# Fitting a helical minibinder to a DNA-binding response regulator

The surface covered by this binder is mostly helical, with nonpolar patches, charged side chains and a glycine-rich loop that offers backbone groups for hydrogen bonding. It belongs to a DNA-binding response regulator from Alphaproteobacteria. All structures and binding changes described here are computed predictions, not experimental observations.

Target sequence: MVASDRPDQSDPFRPTVGGGPKVQQASLNIIIADDHPLFRGALRQTLETIFDQIAIHEAGALEQVGEQLEISEDIDLVLLDLSMPGVRGFSGLLYLRAQYPSIPVVIVSASEDVPTIRRCMEFGASGFIPKSLSIDAIAQGIRAVLNGETWVPESIDLSAPYSDEITELVERLNTLTPQQVRVLMMLSEGLLNKQIAYELSVSEATVKAHVSAILQKLNVDSRTQAVIAAAKIEAGQWQSISVKN

Starting minibinder, 92 residues: MASREDVLEAVEKILEKAKDEELKEKIRRLRELVKEDKIDEALNMMEEVYDGVKGDEELRKLFLFAAFRMATYIGAPMGDIIFEAMIKKMRQ

Predicted starting complex, target first:
Amino acid sequence: MVASDRPDQSDPFRPTVGGGPKVQQASLNIIIADDHPLFRGALRQTLETIFDQIAIHEAGALEQVGEQLEISEDIDLVLLDLSMPGVRGFSGLLYLRAQYPSIPVVIVSASEDVPTIRRCMEFGASGFIPKSLSIDAIAQGIRAVLNGETWVPESIDLSAPYSDEITELVERLNTLTPQQVRVLMMLSEGLLNKQIAYELSVSEATVKAHVSAILQKLNVDSRTQAVIAAAKIEAGQWQSISVKN
Amino acid sequence: MASREDVLEAVEKILEKAKDEELKEKIRRLRELVKEDKIDEALNMMEEVYDGVKGDEELRKLFLFAAFRMATYIGAPMGDIIFEAMIKKMRQ
Repeated sequence: MVASDRPDQSDPFRPTVGGGPKVQQASLNIIIADDHPLFRGALRQTLETIFDQIAIHEAGALEQVGEQLEISEDIDLVLLDLSMPGVRGFSGLLYLRAQYPSIPVVIVSASEDVPTIRRCMEFGASGFIPKSLSIDAIAQGIRAVLNGETWVPESIDLSAPYSDEITELVERLNTLTPQQVRVLMMLSEGLLNKQIAYELSVSEATVKAHVSAILQKLNVDSRTQAVIAAAKIEAGQWQSISVKN
Repeated sequence: MASREDVLEAVEKILEKAKDEELKEKIRRLRELVKEDKIDEALNMMEEVYDGVKGDEELRKLFLFAAFRMATYIGAPMGDIIFEAMIKKMRQ
């Protein structure tokens, strides 16, 4: 859709998305992007208690975040849940960082595992806030990010060494075609070749060929070993994207 | 839930705004490759479509959203790997 006219952000009379009228100084504008209304409400309440002049914009899906960012130029921070409808893995974070690079994104998640946090930070998140944190810790993280810092919980050590075995596995996984990745994921969910053939609208012979290629590319001897390999990666383990050309 | 229809909808939005006929034909081809679930060919076609949209800010935004939908459809971790690679190429 081509917007016929997008007002200049310097216009002091332009209405802002989701906010009331602006008076004389910038208020803090934060998008909470989470599909759980009770958590969104609790987080809104928490932030409104802690910050004096804050406007909270809510989104239940990534599309709504994009729409709000296109309408308003004064968003200071996006608090992003990784588990919203229509997103998988880190795709929502990657999208927002690529499309709106000037806007910090802080992940808010039920997950607290180091591999997930590391990947979020590598993909350009400004911080990571586990949903289990106290009100004070959440506020500390948000203030740090608004001051231009990156923030993760103190209990998380991102300097921990990565596993060479996992790195090799990810490199082999990179040799799979996207269709082969889909087949591998269906195998890990327990689907039989006939069921996979049905889901992909291909012959069972085609699925068997994909399975054989997957085993060869992952350098494993069995379907079971391929599934175990996928499980090690599914927890957010991701090779470093260091391009050396 | 990620679906092929989400990808098709995003591709259609690019087609609706495109004005160059050569670009429109590439987008129509991309749409058909997605419909046929020929993901490898669709990703190759997306590179050609990007070459045609990169100079138009509105089309570039729509393309990035379509790439996001494709990455979500492919699924983690390969979708994330591919999407990040596309994003890095778009910065060049």

The binder engages mainly through helices 4 and 5. Helix 4 lies across target L62, E63, Y95 and Q99 and reaches the loop at target V87 and R88. Helix 5 meets target F90, L94, F123, V181 and W238. Each variant alters the parent, meaning the best design so far, and is compared with it.

## 1. L64->F + F65->L

Two neighbors in helix 4 exchange side chains. In the parent, L64 rests on target Y95, A98 and Q99, and F65 on target E63 and Y95.

The variant is predicted to bind far more weakly and is dropped. No reliable bound arrangement emerges. Since composition is unchanged, the placement of these nonpolar shapes probably matters.

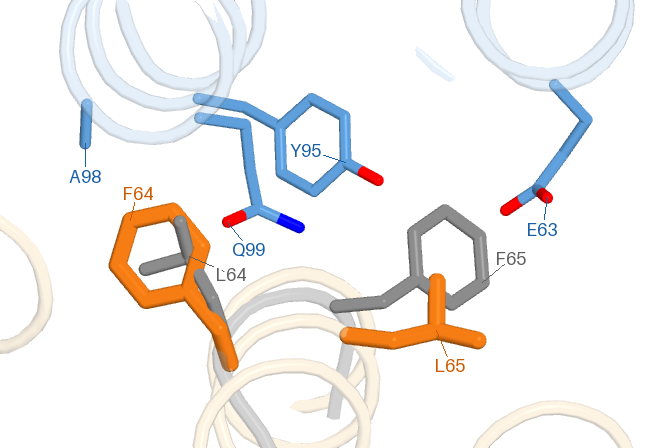
L64->F + F65->L beside target E63, Y95, A98 and Q99, with old side chains gray, new ones orange and target residues blue. Here and below, any dashes link polar atoms that lie close in one sampled model; the text goes by what most predictions agree on, which may be fewer bonds.

## 2. T72->N + I81->L + F83->L

Binder T72 touches target V87 and R88 and hydrogen-bonds to target S91. In helix 5, I81 grazes target N174, while F83 lies against target L94 and Y95.

Predicted binding is improved, and all three changes carry forward. N72 hydrogen-bonds to the backbone of target G86 and R88, L81 still grazes target N174, and L83 contacts target S91 and L94. An amide plausibly suits the exposed loop backbone, although its contribution is not isolated.

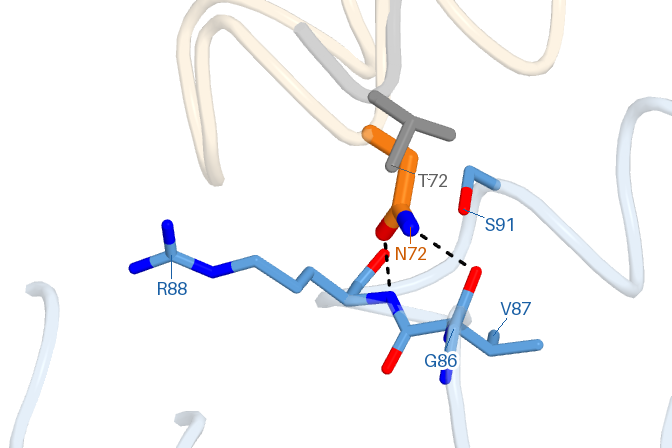
T72->N with target G86, V87, R88 and S91.

## 3. E84->T

E84, in helix 5, sits against target L94 and F123.

Predicted binding is essentially unchanged, so the parent stays. T84 hardly reaches either residue, and the binder shifts, gaining contacts such as target M185 and losing others such as target P178. These differences may offset one another.

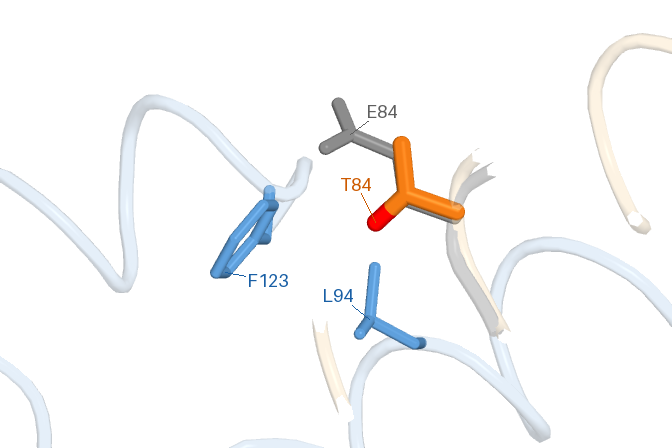
E84->T near target L94 and F123, with the old binder overlaid on the new pose.

## 4. L81->I

This change restores the original isomer at a helix 5 position that only brushes target N174.

The prediction is about level, and L81 remains. I81 makes fuller contact with target N174 without evident benefit, suggesting that either branching pattern fits.

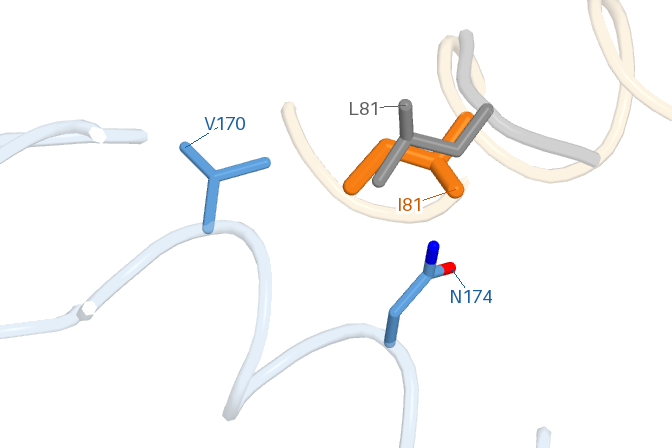
L81->I beside target V170 and N174.

## 5. I39->P

In the parent, I39 of helix 3 contacts target P178 and Q179.

The variant comes out ahead in the prediction and becomes the parent. P39 has no lasting target contact, but the binder shifts, and its F68 gains packing against target V87 and G92. Proline restricts the backbone and is often tolerated at the start of a helix, so the benefit may come from how the whole binder is seated.

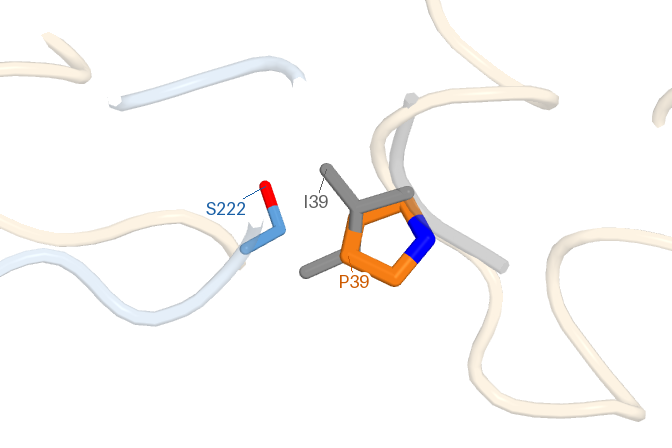
I39->P and target S222, with the old binder overlaid on the new pose.

## 6. D40->S + E84->L

D40 in helix 3 has no consistent target partner, and E84 now leans on target F123.

The predicted effect is positive, and both changes are kept. S40 touches target M186 and hydrogen-bonds to target E189, while L84 contacts target F123 and N174. Serine may suit an acidic neighbor better than aspartate does, and leucine may better match the aromatic ring. Either change could account for the gain.

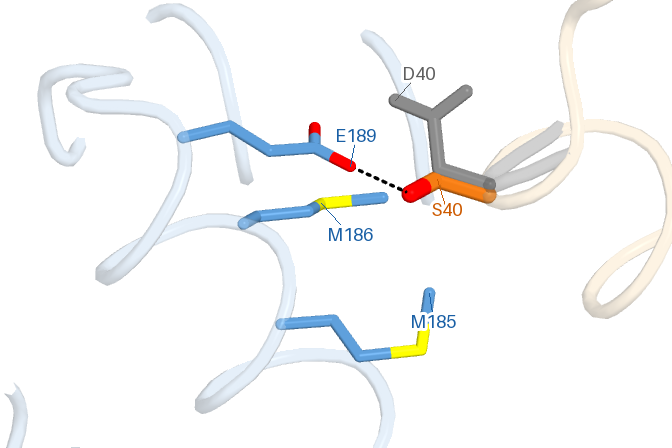
D40->S near target M185, M186 and E189, with the old binder overlaid on the new pose.

## 7. E41->A + N72->E

E41 in helix 3 lies against the like-charged target E199. N72 hydrogen-bonds to target S91 and the backbone of target G86 and R88.

Predicted binding is reduced, and the parent stands. A41 scarcely reaches target E199. E72 trades the asparagine's hydrogen bonds for bonding to the target V87 backbone, and binder F68 loses contact with that valine. A carboxylate cannot donate hydrogen bonds as an amide does, which may outweigh any relief of repulsion.

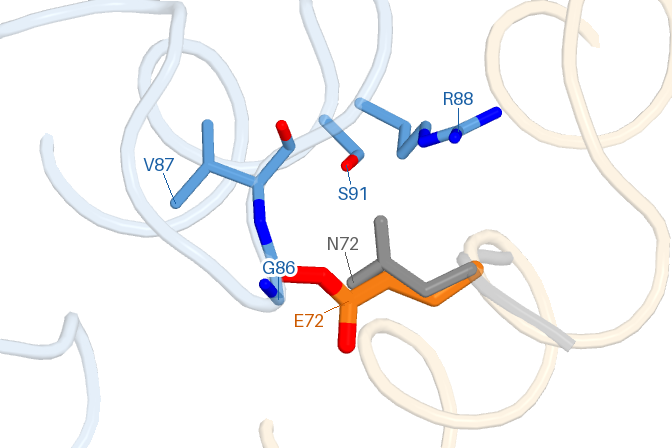
N72->E with target G86, V87, R88 and S91.

## 8. I27->V

I27 belongs to helix 2 and makes no sustained contact with the target.

Predicted binding is about the same, and the change is not kept. V27 also stays off the interface. Some contacts elsewhere disappear, including the salt bridge from binder E47 to target R182, so they may be dispensable.

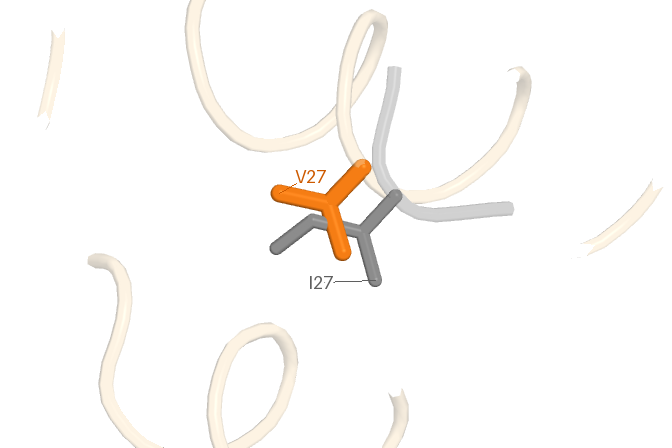
I27->V, with no target residue near enough to draw.

## 9. E47->D + L64->G

E47 in helix 3 pairs with target R182, while L64 covers target Y95, A98 and Q99.

This variant falls far behind in the prediction and is discarded. No dependable complex is available to inspect. Glycine removes a nonpolar side chain and tends to destabilize helices, a plausible cause, though the shorter acid at position 47 may contribute.

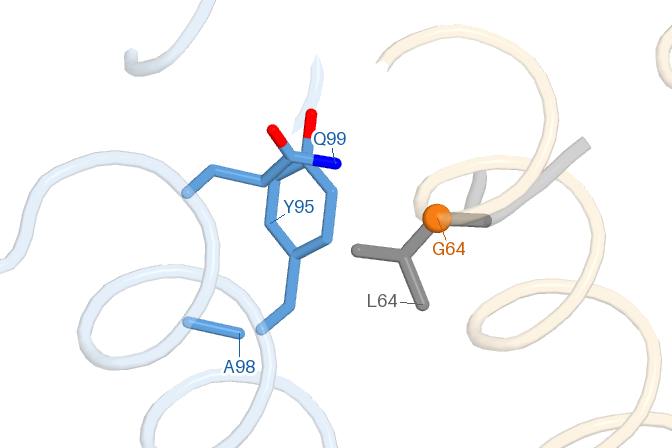
L64->G beside target Y95, A98 and Q99.

## 10. N44->E + N72->I

N44 in helix 3 hydrogen-bonds to target R182 and touches target L200. N72 bonds to target G86, R88 and S91.

The predicted effect is strongly negative, and both asparagines stay. E44 merely grazes target Q179, forming no salt bridge with the arginine. I72 touches target G86, but its hydrocarbon side chain cannot hydrogen-bond. Lost polar pairing at either site could explain the decline.

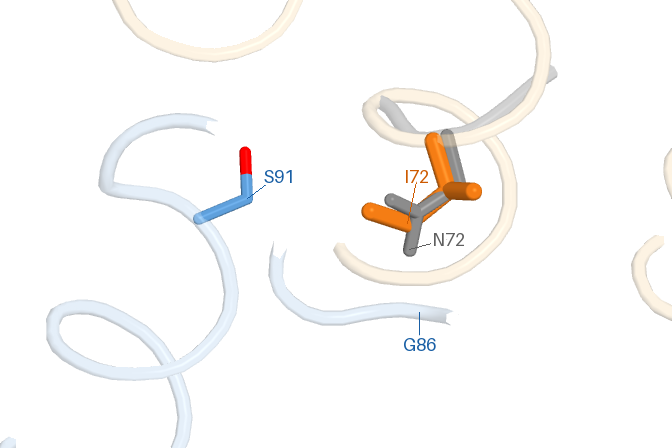
N72->I near target G86 and S91, with the old binder overlaid on the new pose.

## 11. F65->W + F68->I

Both rings project from helix 4. F65 meets target E63 and Y95, and F68 spans target L62, V87, S91, G92 and Y95.

Predicted binding is greatly reduced, leaving the parent in place. The variant cannot be positioned with confidence. Isoleucine may fail to fill the space of a flat ring, tryptophan may crowd its surroundings, or both.

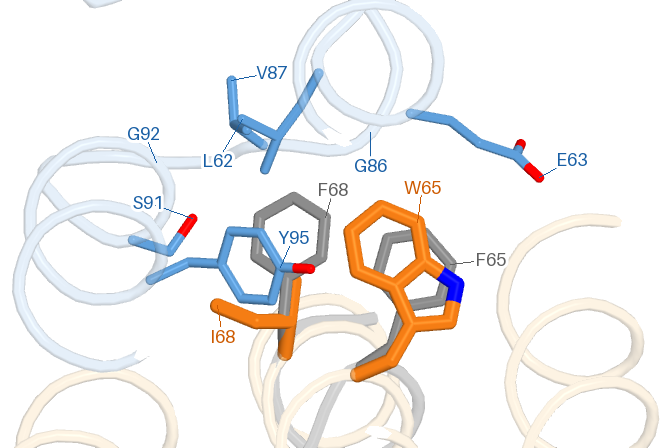
F65->W + F68->I with target L62, E63, V87, S91, G92 and Y95.

## 12. L8->I

L8, in helix 1, has no regular partner on the target.

The prediction shows little difference, and L8 is retained. I8 likewise makes no steady contact. Binder E41 and N44 lose their packing against target E199 and L200, respectively, which suggests that those contacts contribute little.

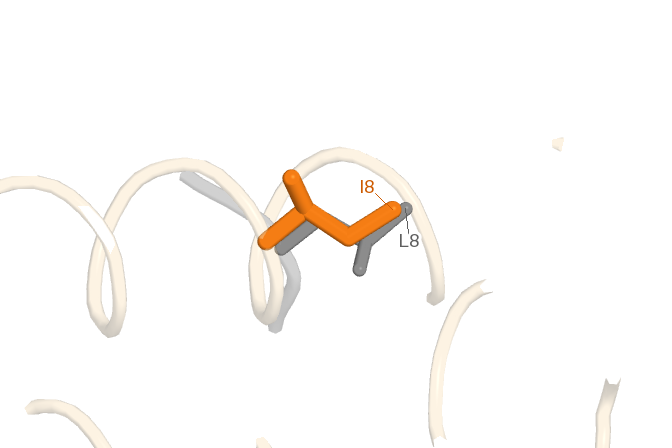
L8->I, with no target residue within drawing distance.

## 13. E9->D + D80->Q

E9 in helix 1 sits near the like-charged target E63. D80 in helix 5 hydrogen-bonds to target W238 and the backbone of target F90 and S91.

The variant is predicted to bind much more weakly and is set aside. D9 has no stable contact. Q80 keeps the bond to target F90 but loses those to target S91 and W238. A short carboxylate probably fits this cluster of donors better than a longer amide, though the two changes are not separated.

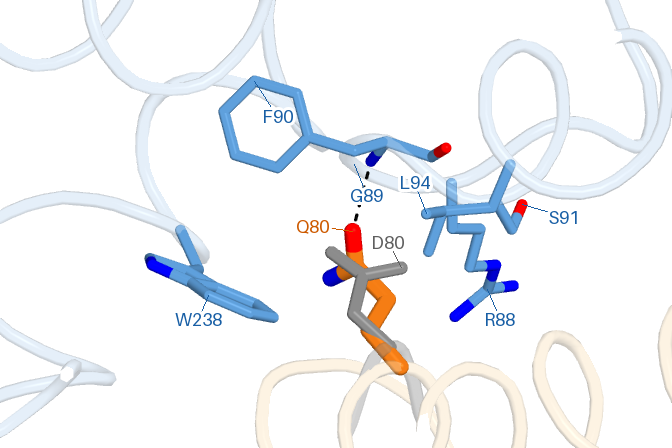
D80->Q among target G89, F90, S91 and W238.

## 14. E9->K + E41->I + A71->E

Binder E9 and E41 lie near the target acids E63 and E199, respectively. A71 in helix 4 just reaches target S91.

Predicted binding drops sharply, and none of the changes is adopted. With no trustworthy complex, contacts cannot explain the result. One possibility is that position 71 lacks room for a larger, charged side chain.

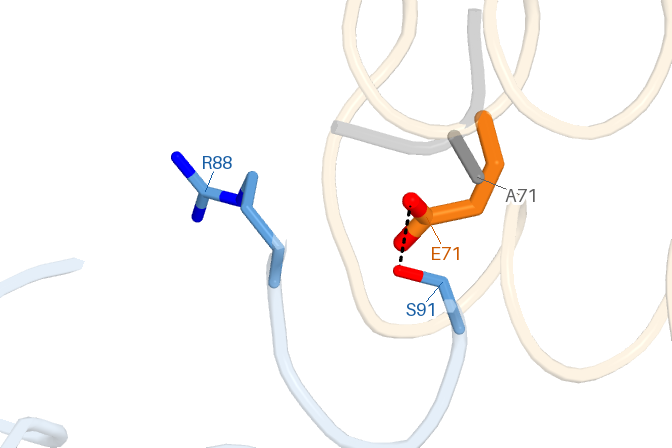
A71->E beside target R88 and S91.

## 15. F65->Q + L84->F

F65 rests against target E63 and Y95, and L84 against target F123 and N174.

The pair comes out far behind in the prediction and is not kept. Q65 retains only target Y95, F84 adds target L94, and binder F68 loses target V87. Removing a ring from helix 4 or adding bulk to helix 5 may disturb their joint fit.

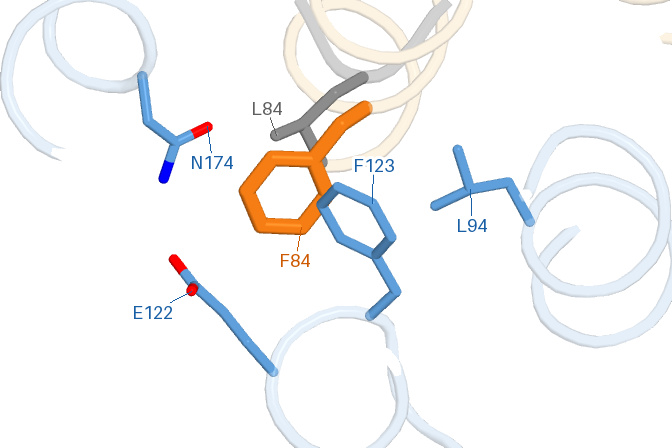
L84->F with target L94, E122, F123 and N174.

## 16. K13->T + N44->S

K13 in helix 1 forms a salt bridge with target E63. N44 bonds to target R182 and touches target L200.

The predicted effect is negative, so the parent continues. Neither replacement holds a target contact, and helix 3 loses packing on target M185, M186 and E199. The shorter side chains probably cannot reach the former partners.

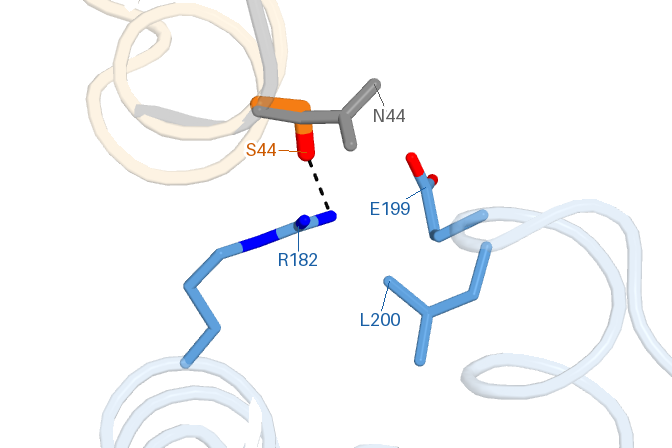
N44->S near target R182, E199 and L200.

## 17. I82->V + A85->S

In helix 5, I82 contacts target V181 and M185, and A85 contacts target P178.

Predicted binding is roughly unchanged, and neither change carries forward. V82 only skims target V181, S85 stays on target P178, and binder P39 picks up target M185. This region appears to tolerate small differences in size and polarity.

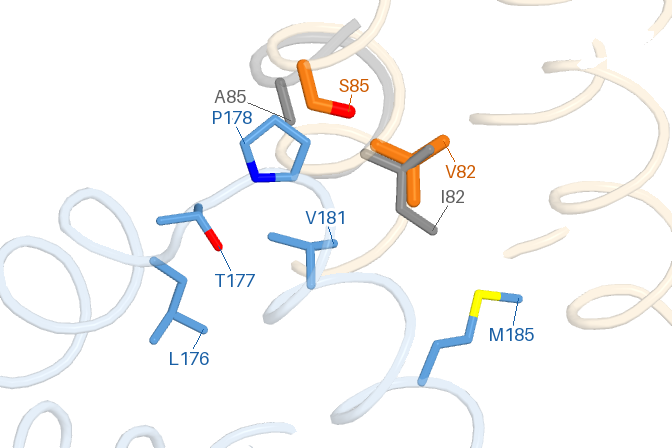
I82->V + A85->S with target P178, V181 and M185.

## 18. P77->L + M86->F

P77, early in helix 5, lies against target I233, E234 and W238. Farther along, M86 makes glancing contact with target P178.

The variant is predicted to bind more tightly and becomes the parent. L77 keeps the proline's partners and adds target A230, F86 settles on target P178, and binder A76 gains a backbone hydrogen bond to target W238. Fuller nonpolar packing at either position may explain the improvement.

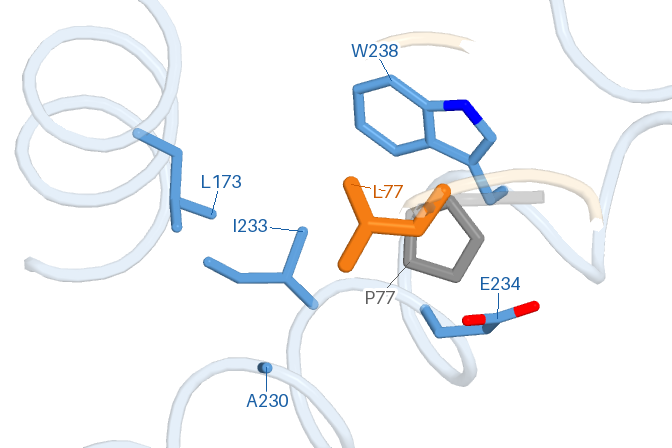
P77->L among target L173, A230, I233, E234 and W238.

## The resulting design

Variant 18 is the overall best, with predicted binding far better than that of the starting design. It carries I39->P + D40->S + T72->N + P77->L + I81->L + F83->L + E84->L + M86->F.

Final sequence: MASREDVLEAVEKILEKAKDEELKEKIRRLRELVKEDKPSEALNMMEEVYDGVKGDEELRKLFLFAAFRMANYIGALMGDLILLAFIKKMRQ

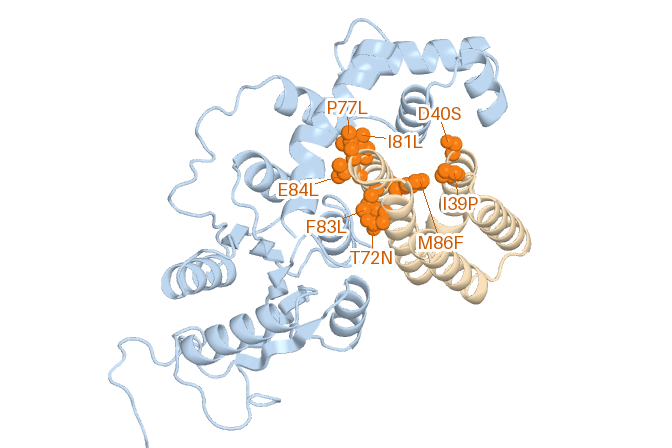
The final complex, with the target pale blue, the binder pale orange and side chains that differ from the start as orange spheres.

## What this target wants from a binder

The predictions favor a shaped nonpolar face around target Y95, with leucine at binder position 64 and phenylalanines at 65 and 68. Beside it, they favor precise polar partners for the target loop: an amide at binder 72 and a short carboxylate at 80. Binder N44 supplies another amide, facing target R182.

Along helix 5, the favored design places L77 against target A230, I233 and W238, L83 and L84 against target L94, and F86 against target P178. In helix 3, it has proline at 39 and a small polar residue at 40. Only the proline's predicted benefit is isolated; the other preferences are inferred from combined changes.

The predictions argue against reshaping the helix 4 face, replacing the loop's hydrogen-bonding partners, shortening K13 and N44 together and, less certainly, putting a large charged residue at binder 71. Conservative changes away from the interface offer no clear predicted gain.